The target is a regulatory protein from Micrococcales.

Target sequence, possibly a single domain of the protein: MRQIPVDQAALGGLVAVGVRPKMIRPDGGQGEPHQKGNADGLPVWSVEVLRRGDAEEASELLNVSVASSTRPEADGPVTFSGLAGIPWNFNGKSGVAFVAAGVSPASGSGRQGSKPGAEG

Starting nanobody (VHH), numbered sequentially along the chain: QVQLQESGGGLVQAGGSLRLSCAASGYSISSYALGWYRQAPGKEREFVAAITSRGSTDYADSVKGRFTISRDNAKNTVYLQMNSLKPEDTAVYYCAAYEFRGDPKVYWGQGTQVTVSS

Backbone model:
């Protein structure tokens, strides 16, 4: 599987807005949905990410897959470790799947700043 | 289908304040992250603020400390409180809801004009 490293700083800032189990159906949709596992048997999570930059188009949403034994705690500004893209082609469609080794709060993330005022 | 309607725009003097509202219809916003964007004439749309379903916020550097995004899930509404307005804040302001399930997409409102006079 080819992974292309992503310069995360060039994306202009990433805000995690949700975390979900990454669900798959085996056999092209024939099987029951279950949470994807990685090669080490860790559950895979989809971190739902808004790219905050001043991009020219509306394509600001990324799903970033992260394998972790527990649900990642990602809400608000984040930094991924090992962020990479995996190009794919299927049935005349193409795109990029995003993966990372981990996720953590970004330096200076503003969980305390949810209400500016006396406190922030 | 999320439908979003902005209100509260208008003409305001520099240094003034304005509160924008974005009412969602047909849907509960409690499961969505929401945001505000703006577009001045001849410029690209730019990010202003976002709020997650759990209440975490993020702001563009140009508005940090002056603007506050908030949500009221019971009224199905998101707000942008804009203080210390400057002429460079003049733009059409758009509400956005982010959908990640299935094919990711952004639901947009129709926009509301904010004009800040010097």
């Amino acid at each position: 599987m080819r992974q292309i490293p992503v310069d995360q700083a060039a994306l202009g800032g990433l805000v995690a807005v949700g975390v979900r189990p990454k669900m798959i159906r085996p056999d092209g949709g024939q099987g029951e949905p279950h949470q994807k596992g990685n090669a080490d048997g860790l559950p895979v999570w989809s971190v739902e990410v808004l790219r905050r930059g001043d991009a020219e188009e509306a394509s600001e949403l990324l799903n970033v897959s992260v394998a972790s034994s527990t649900r990642p705690e990602a809400d608000g500004p984040v930094t991924f470790s090992g962020l990479a893209g995996i190009p794919w082609n299927f049935n005349g469609k193409s795109g990029v799947a995003f993966v990372a080794a981990g996720v953590s709060p970004a330096s200076g993330s503003g969980r305390q700043g949810s209400k500016p005022g006396a406190e922030g | 289908q999320v439908q979003l309607q902005e209100s509260g725009g208008g003409l305001v003097q520099a240094g003034g304040s304005l509160r924008l509202s974005c009412a969602a219809s047909g849907y509960s916003i409690s499961s969505y992250a929401l945001g505000w964007y703006r577009q001045a004439p001849g410029k690209e749309r730019e990010f202003v603020a976002a709020i997650t379903s759990r209440g975490s916020t993020d702001y563009a550097d140009s508005v940090k400390g002056r603007f506050t995004i908030s949500r009221d899930n019971a009224k199905n509404t998101v707000y942008l409180q804009m203080n210390s307005l400057k002429p460079e804040d003049t733009a059409v302001y758009y509400c956005a809801a982010y959908e990640f399930r299935g094919d990711p997409k952004v639901y947009w409102g129709q926009g509301t004009q904010v004009t800040v006079s010097s």

The structures and binding effects described here all come from computation, and none has been measured.

## Step 1: S56Y

With S56Y, predicted binding is stronger. In the starting design, Ser56 in the binder's CDR2 sits against target Asp75 and hydrogen bonds to it. Tyrosine gives up that bond and lies across target Val15, Gly76, Pro77 and Gly113. A flat aromatic ring suits a surface of valine, proline and exposed backbone, which may account for the gain.

The pose also shifts, so the benefit need not be local. Binder Phe100 in CDR3 now touches target Asn63 and forms a backbone hydrogen bond with it, while binder Asp58 loses contact with target Val15 and Pro77. The S56Y design becomes the baseline.

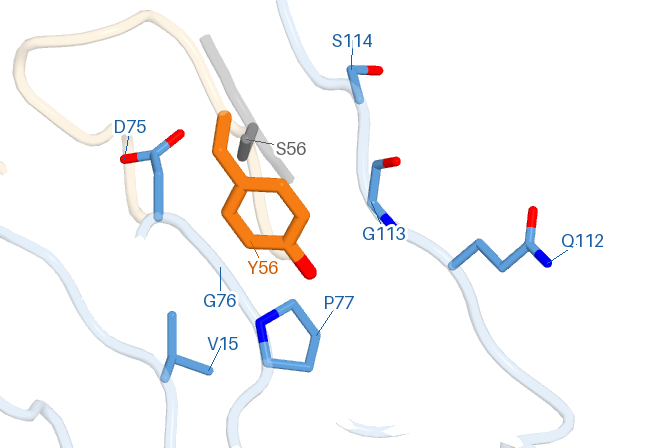
S56Y near target Val15, Asp75, Gly76, Pro77 and Gly113, with the old side chain in gray, the new one in orange and target residues in blue. Dashes in these pictures mark polar contacts in a single prediction; some don't hold up in repeat predictions, and the text doesn't count them.

## Step 2: A33W

A33W makes predicted binding much weaker. Ala33, in the binder's CDR1, rests on target Val17, and with tryptophan in its place the complex cannot be modelled with confidence. A methyl group that already reaches the target probably leaves too little room for an indole ring, however hydrophobic the neighbourhood. Ala33 stays.

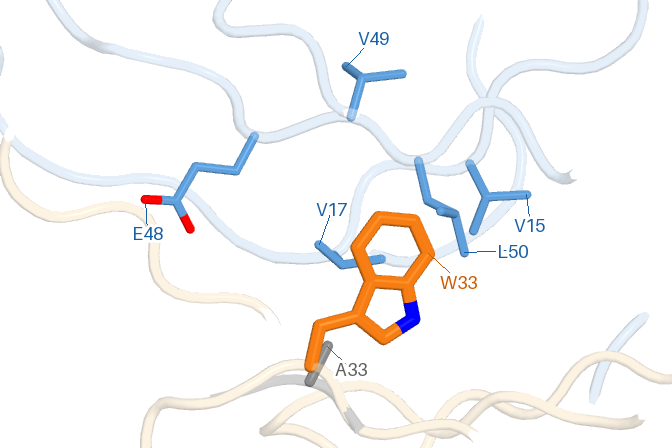
A33W laid onto the baseline pose, near target Val15, Val17, Glu48, Val49 and Leu50.

## Step 3: K105R

Predicted binding is much weaker after K105R. Lys105 in the binder's CDR3 only grazes target Leu61, and arginine keeps the positive charge, yet the variant has no reliable pose. The contacts do not explain so large an effect, and the baseline keeps lysine.

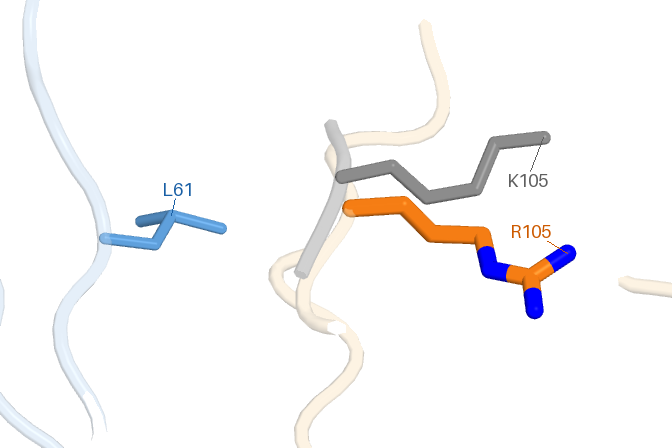
K105R laid onto the baseline pose, beside target Leu61.

## Step 4: Y56R

The mutation Y56R gives much weaker predicted binding. The binder's tyrosine covers target Val15, Gly76, Pro77 and Gly113. Arginine instead hydrogen bonds to target Ser109 and the backbone of Asp75, and lies against Asp75, Gly76 and Gly110.

A positive side chain near an aspartate looks attractive, but no salt bridge appears, and the nonpolar contact with Val15 and Pro77 is gone. Hydrogen bonds made by a long, flexible side chain may be poor compensation for that packing. Tyr56 remains in the baseline.

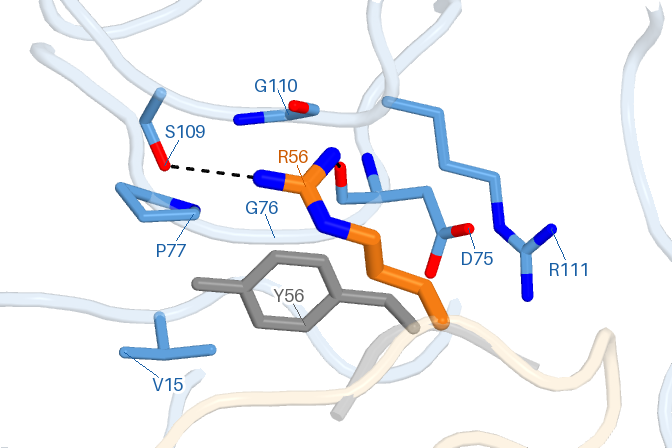
Y56R among target Val15, Asp75, Gly76, Pro77, Ser109 and Gly110.

## Step 5: Y98G/F100S/R101N

Together, Y98G/F100S/R101N leave predicted binding much weaker. All three lie in the binder's CDR3. In the baseline, Tyr98 rests on target Leu50 and Leu61, while Phe100 sits among target Val17, Glu48, Val49, Leu61, Leu62 and Asn63. Binder Arg101 is close to the like charge of target Arg20.

No dependable pose emerges for the variant. Glycine and serine remove both rings from a largely hydrophobic patch, which plausibly outweighs any relief of charge repulsion, though the separate effects are unknown. None of the mutations is kept.

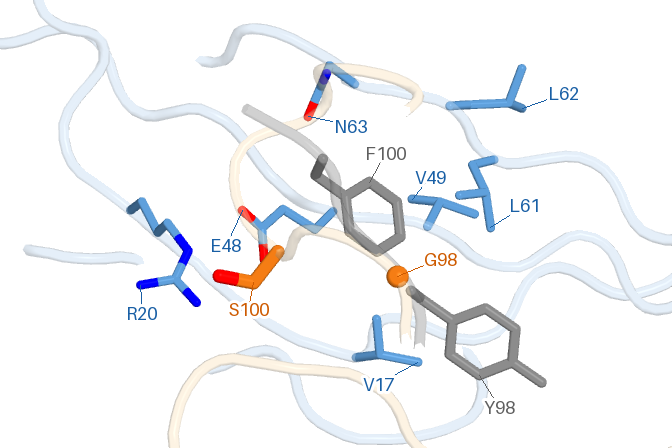
F100S and Y98G laid onto the baseline pose, near target Val17, Arg20, Glu48, Val49, Leu61, Leu62 and Asn63.

## Step 6: E99L

For E99L, predicted binding is much weaker than the baseline's. Glu99 lies between the binder's Tyr98 and Phe100 but makes only marginal contact with target Leu61. The leucine variant settles into no convincing pose. Glutamate might help shape CDR3, but its contacts with the target offer no explanation. Glu99 is retained.

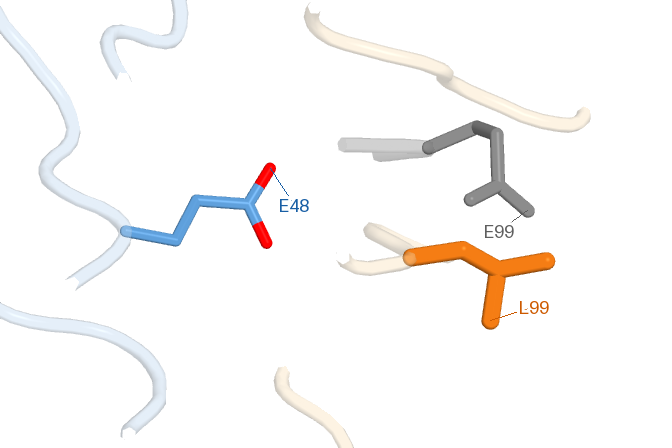
E99L, shown with target Glu48.

## Step 7: Y56R/D58S/Y98F

The combination Y56R/D58S/Y98F results in much weaker predicted binding. It replaces the binder's Tyr56 ring over target Val15 and Pro77, removes the salt bridge from binder Asp58 to target Arg52, and takes the hydroxyl off binder Tyr98 beside target Leu50 and Leu61. The variant cannot be placed confidently on the target.

Y56R alone already causes a large predicted loss in step 4. Breaking the salt bridge may add to it, but this step cannot show that. The baseline is unchanged.

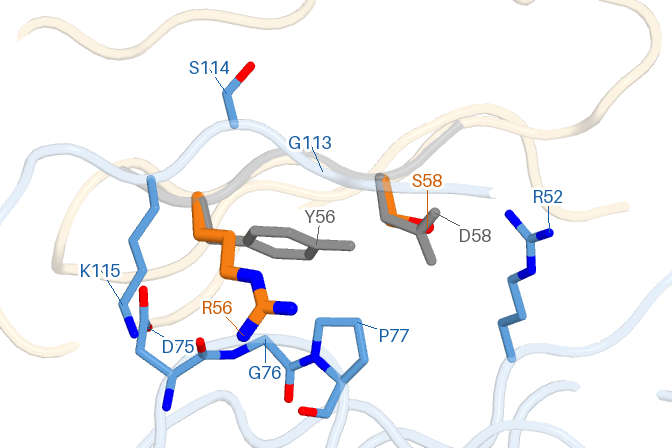
Y56R and D58S laid onto the baseline pose, near target Arg52, Asp75, Gly76, Pro77 and Gly113.

## Step 8: A50G/T52I/F100G

A50G/T52I/F100G makes predicted binding much weaker. In the binder's CDR2, Ala50 just brushes target Leu50, while Thr52 touches target Val17 and Asp75 and hydrogen bonds to the aspartate. Isoleucine has no hydroxyl to make that bond. In CDR3, glycine removes the whole Phe100 side chain from its site around target Val17, Val49 and Leu61.

The pose is too uncertain to give new contacts. The lost ring and the lost hydrogen bond are both plausible causes, and the two glycines may also loosen their loops. All three mutations are dropped.

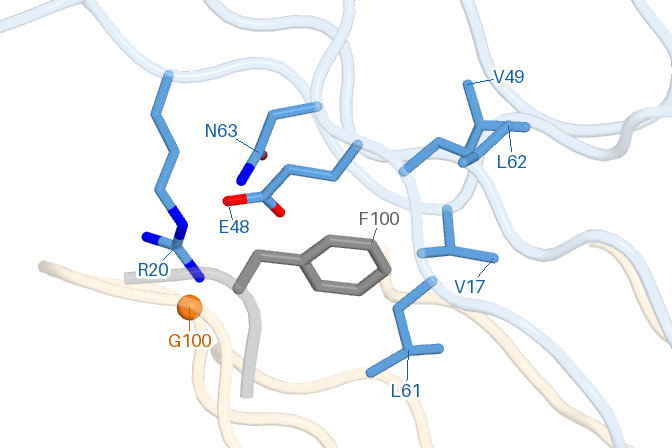
F100G laid onto the baseline pose, near target Val17, Glu48, Val49, Leu61, Leu62 and Asn63.

## Step 9: V106I

Predicted binding is stronger with V106I. Both valine and isoleucine at this position in the binder's CDR3 lie against target Leu61. Isoleucine keeps the branched shape and adds a carbon, so it probably fills the space beside the leucine more completely.

Elsewhere, binder Thr52 no longer packs against target Asp75, and binder Tyr56 loses target Gly113, but the design still comes out ahead. The baseline now carries S56Y/V106I.

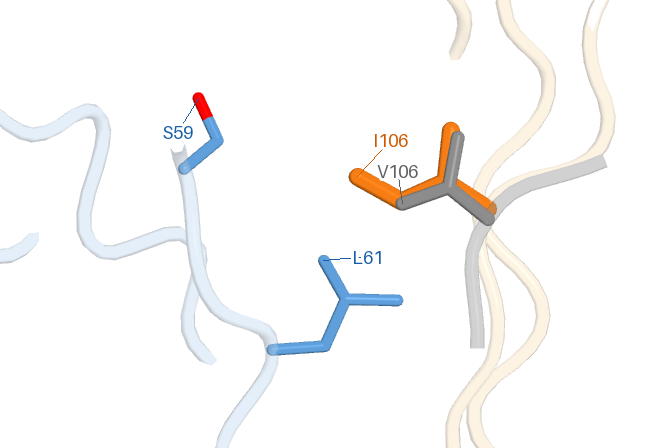
V106I beside target Ser59 and Leu61.

## Step 10: Y98F

Y98F leaves predicted binding about the same. The binder's phenylalanine covers target Leu50 and Leu61 just as tyrosine does. The pose shifts, and binder Thr52 regains its packing against target Asp75.

This suggests that the ring does the work at position 98 and the hydroxyl adds little. It also makes Y98F an unlikely cause of the loss in step 7. With no clear gain, the baseline keeps Tyr98.

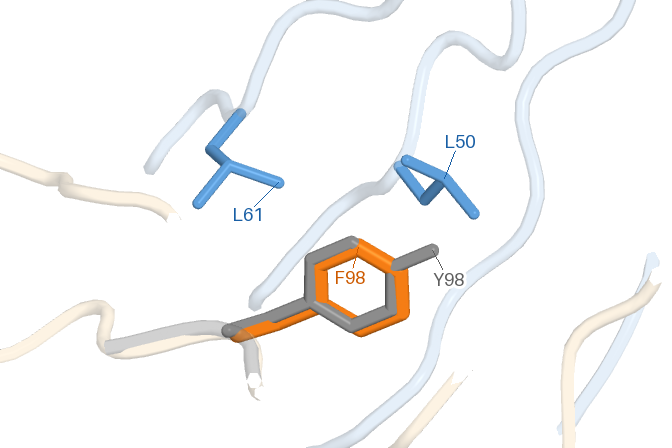
Y98F against target Leu50 and Leu61.

## Step 11: Y59M/Y98E/F100L

With Y59M/Y98E/F100L, predicted binding is much weaker. Tyr59 in the binder's CDR2 hydrogen bonds to target Arg52 through its backbone, which methionine could in principle also do. In CDR3, glutamate puts a charge where Tyr98 meets target Leu50 and Leu61, and leucine replaces the broad face of Phe100 with a smaller, branched group.

No trustworthy pose is found. A charge against two leucines and reduced hydrophobic coverage are likely contributors, although neither is tested alone. The mutations are not carried forward.

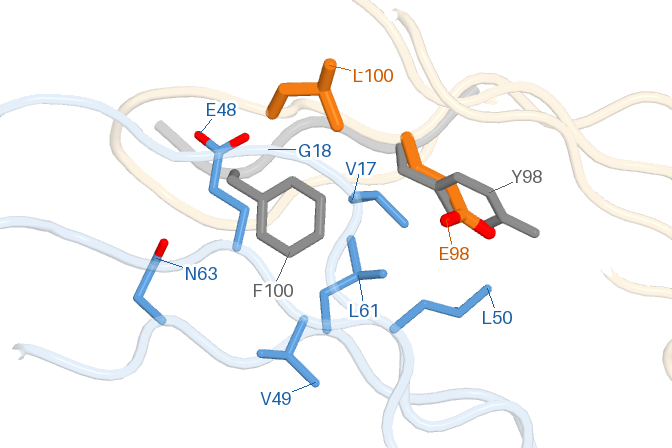
F100L and Y98E laid onto the baseline pose, near target Val17, Glu48, Val49, Leu50, Leu61 and Asn63.

## Step 12: R54W/Y98Q/F100L

Much weaker predicted binding follows R54W/Y98Q/F100L. In the baseline, Arg54 in the binder's CDR2 forms a salt bridge with target Glu73 and leans on target Asp75. Tryptophan removes the charge and adds rigid bulk beside those acidic residues, while both CDR3 rings are replaced again.

The variant's placement is unreliable. Glutamine at binder position 98 is uncharged but still polar, so it may suit target Leu50 and Leu61 poorly too. Since F100L appears here and in step 11, it could equally underlie both losses. The baseline stands.

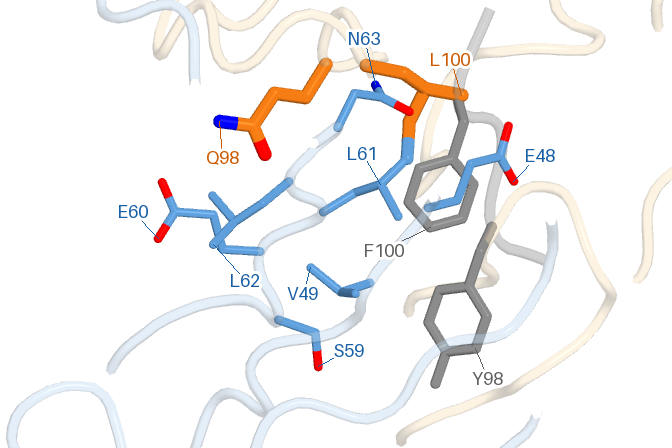
F100L and Y98Q near target Glu48, Val49, Leu61, Leu62 and Asn63.

## Step 13: Y32L/R54G/Y56S

Y32L/R54G/Y56S gives stronger predicted binding. Position 32 in the binder's CDR1 makes no steady contact with the target as either tyrosine or leucine. In CDR2, Gly54 gives up the salt bridge to target Glu73 and only skims target Asp75. Position 56 returns to serine, leaving target Val15, Gly76, Pro77 and Arg111 to sit against Asp75 and hydrogen bond to both its side chain and its backbone.

The pose shifts. Binder Asp58 recovers its contact with target Val15 and Pro77, framework Glu46 reaches target Ala55, and binder Phe100 loses target Leu62.

Serine does worse than tyrosine in step 1, so the preference at 56 may depend on its neighbours. Glycine at 54 might let CDR2 settle more closely around Asp75, but no mutation here can be credited individually. The new baseline differs from the start by Y32L/R54G/V106I.

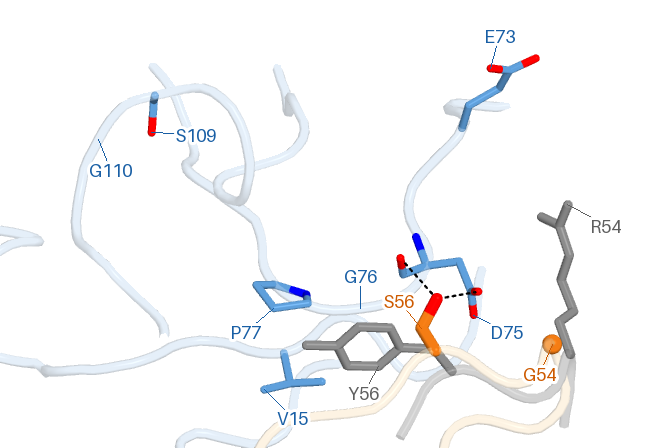
Y56S and R54G near target Val15, Glu73, Asp75, Gly76 and Pro77.

## Step 14: G102D

Predicted binding is essentially unchanged by G102D. Neither glycine nor aspartate at this position in the binder's CDR3 holds a steady contact with the target. The close approach of binder Arg101 to target Arg20 disappears without a clear benefit, which suggests that this repulsion costs little, or that aspartate brings an offsetting cost. Gly102 stays in the baseline.

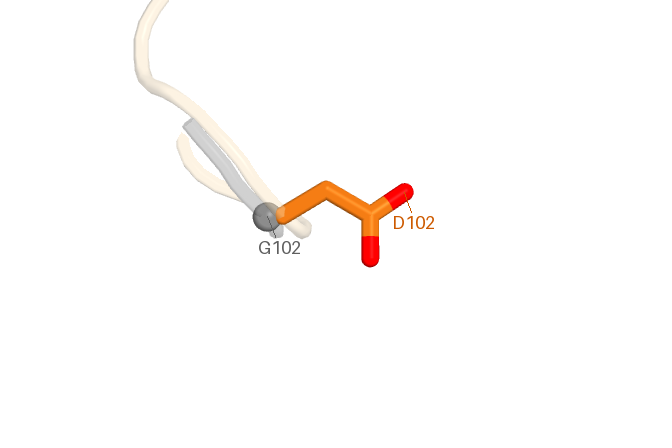
G102D, with no target residue near enough to be drawn.

## Step 15: G54R/D58L/P104L

After G54R/D58L/P104L, predicted binding is much weaker. Arginine returns to binder position 54, where glycine makes only slight contact with target Asp75. Leucine at 58 could in principle pack against target Val15 and Pro77 as Asp58 does, but it cannot form the salt bridge to target Arg52. P104L removes a proline that rests on target Leu61 and restricts the CDR3 backbone.

The complex has no well-defined pose. Earlier baselines accommodate Arg54, so the lost salt bridge and the altered CDR3 are likelier causes, though they cannot be separated. None of these mutations is adopted.

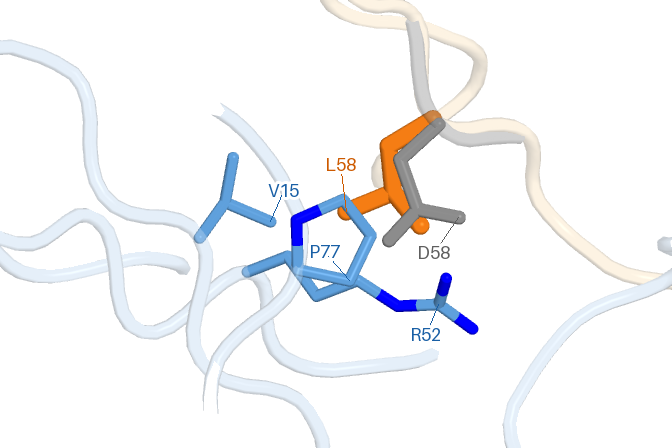
D58L laid onto the baseline pose, near target Val15, Arg52 and Pro77.

## Step 16: A50I/S56F/F100Y

Predicted binding is weaker with A50I/S56F/F100Y. Binder Ile50 brushes target Val15 and Val17 as well as Leu50, without packing firmly on any. Binder Phe56 trades the serine's hydrogen bonds to target Asp75 for contact with Val15, Gly76 and Pro77, much as tyrosine does in step 1. Binder Tyr100 keeps target Glu48 but leaves Val17, Val49 and Leu61 for Gly18 and Val19, and makes a backbone hydrogen bond to Arg20.

In the shifted pose, binder Gly54 gains a backbone hydrogen bond to target Asp75. However, binder Glu46, Thr52 and Asp58 lose target Ala55, Val17 and Val15 respectively. Moving the ring at 100 out of its hydrophobic site may be the main cost, but any of the mutations could drive that movement. The baseline is retained.

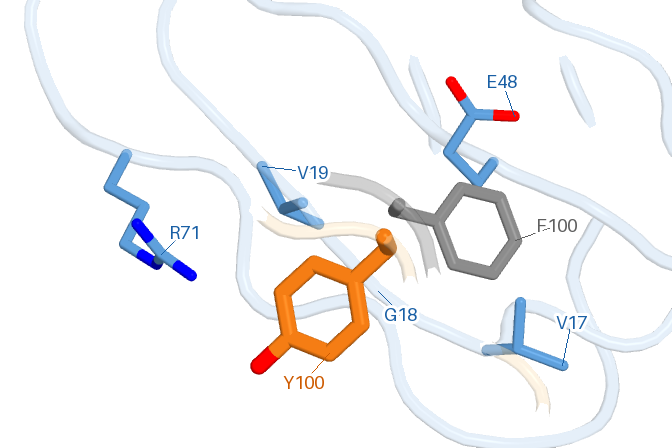
F100Y near target Val17, Gly18, Val19 and Glu48, with the baseline binder laid onto the new pose.

## The final design

The best design overall is the one from step 13, carrying Y32L/R54G/V106I. Its predicted binding is much stronger than that of the starting nanobody, and its interface is modelled with confidence.

Final sequence: QVQLQESGGGLVQAGGSLRLSCAASGYSISSLALGWYRQAPGKEREFVAAITSGGSTDYADSVKGRFTISRDNAKNTVYLQMNSLKPEDTAVYYCAAYEFRGDPKIYWGQGTQVTVSS

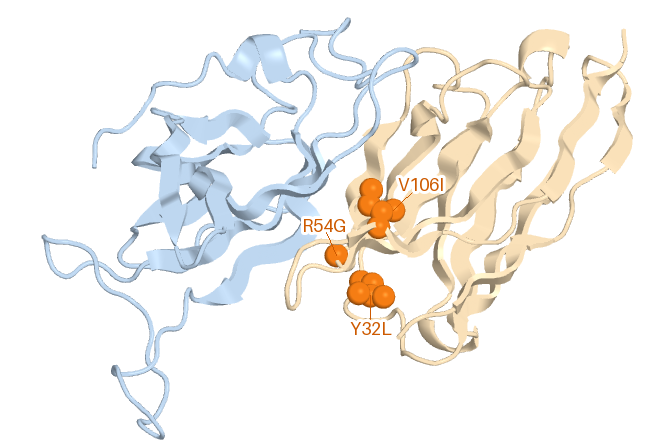
The whole final complex, with the target in pale blue, the binder in pale orange and the side chains that differ from the start as orange spheres.

## What the target wants

The predictions favor hydrophobic coverage of target Val17, Val49, Leu50 and Leu61 by CDR3. That means an aromatic ring at binder position 98, either tyrosine or phenylalanine, along with Phe100, Pro104 and isoleucine rather than valine at 106. Every variant that replaces Phe100 has weaker predicted binding, although each carries other mutations too.

Around this patch, the favored design makes specific polar contacts. Binder Thr52 and Ser56 hydrogen bond to target Asp75, while binder Asp58 and the backbone of Tyr59 engage target Arg52. Framework Tyr37 hydrogen bonds to target Ser59, and Glu46 and Phe47 rest on target Ala55 and Arg52. Binder position 56 can also use tyrosine against target Val15 and Pro77, while serine appears in the best design alongside Gly54 and Leu32. The salt bridge from position 54 to target Glu73 seems dispensable.

The predictions argue against tryptophan at binder position 33, where alanine already meets target Val17, and against arginine at 56. With less certainty, they disfavor small or polar residues in place of the CDR3 rings, and the loss of Asp58. They also favor keeping Glu99 and Lys105, where E99L and K105R each make predicted binding much weaker even though the original residues hardly touch the target.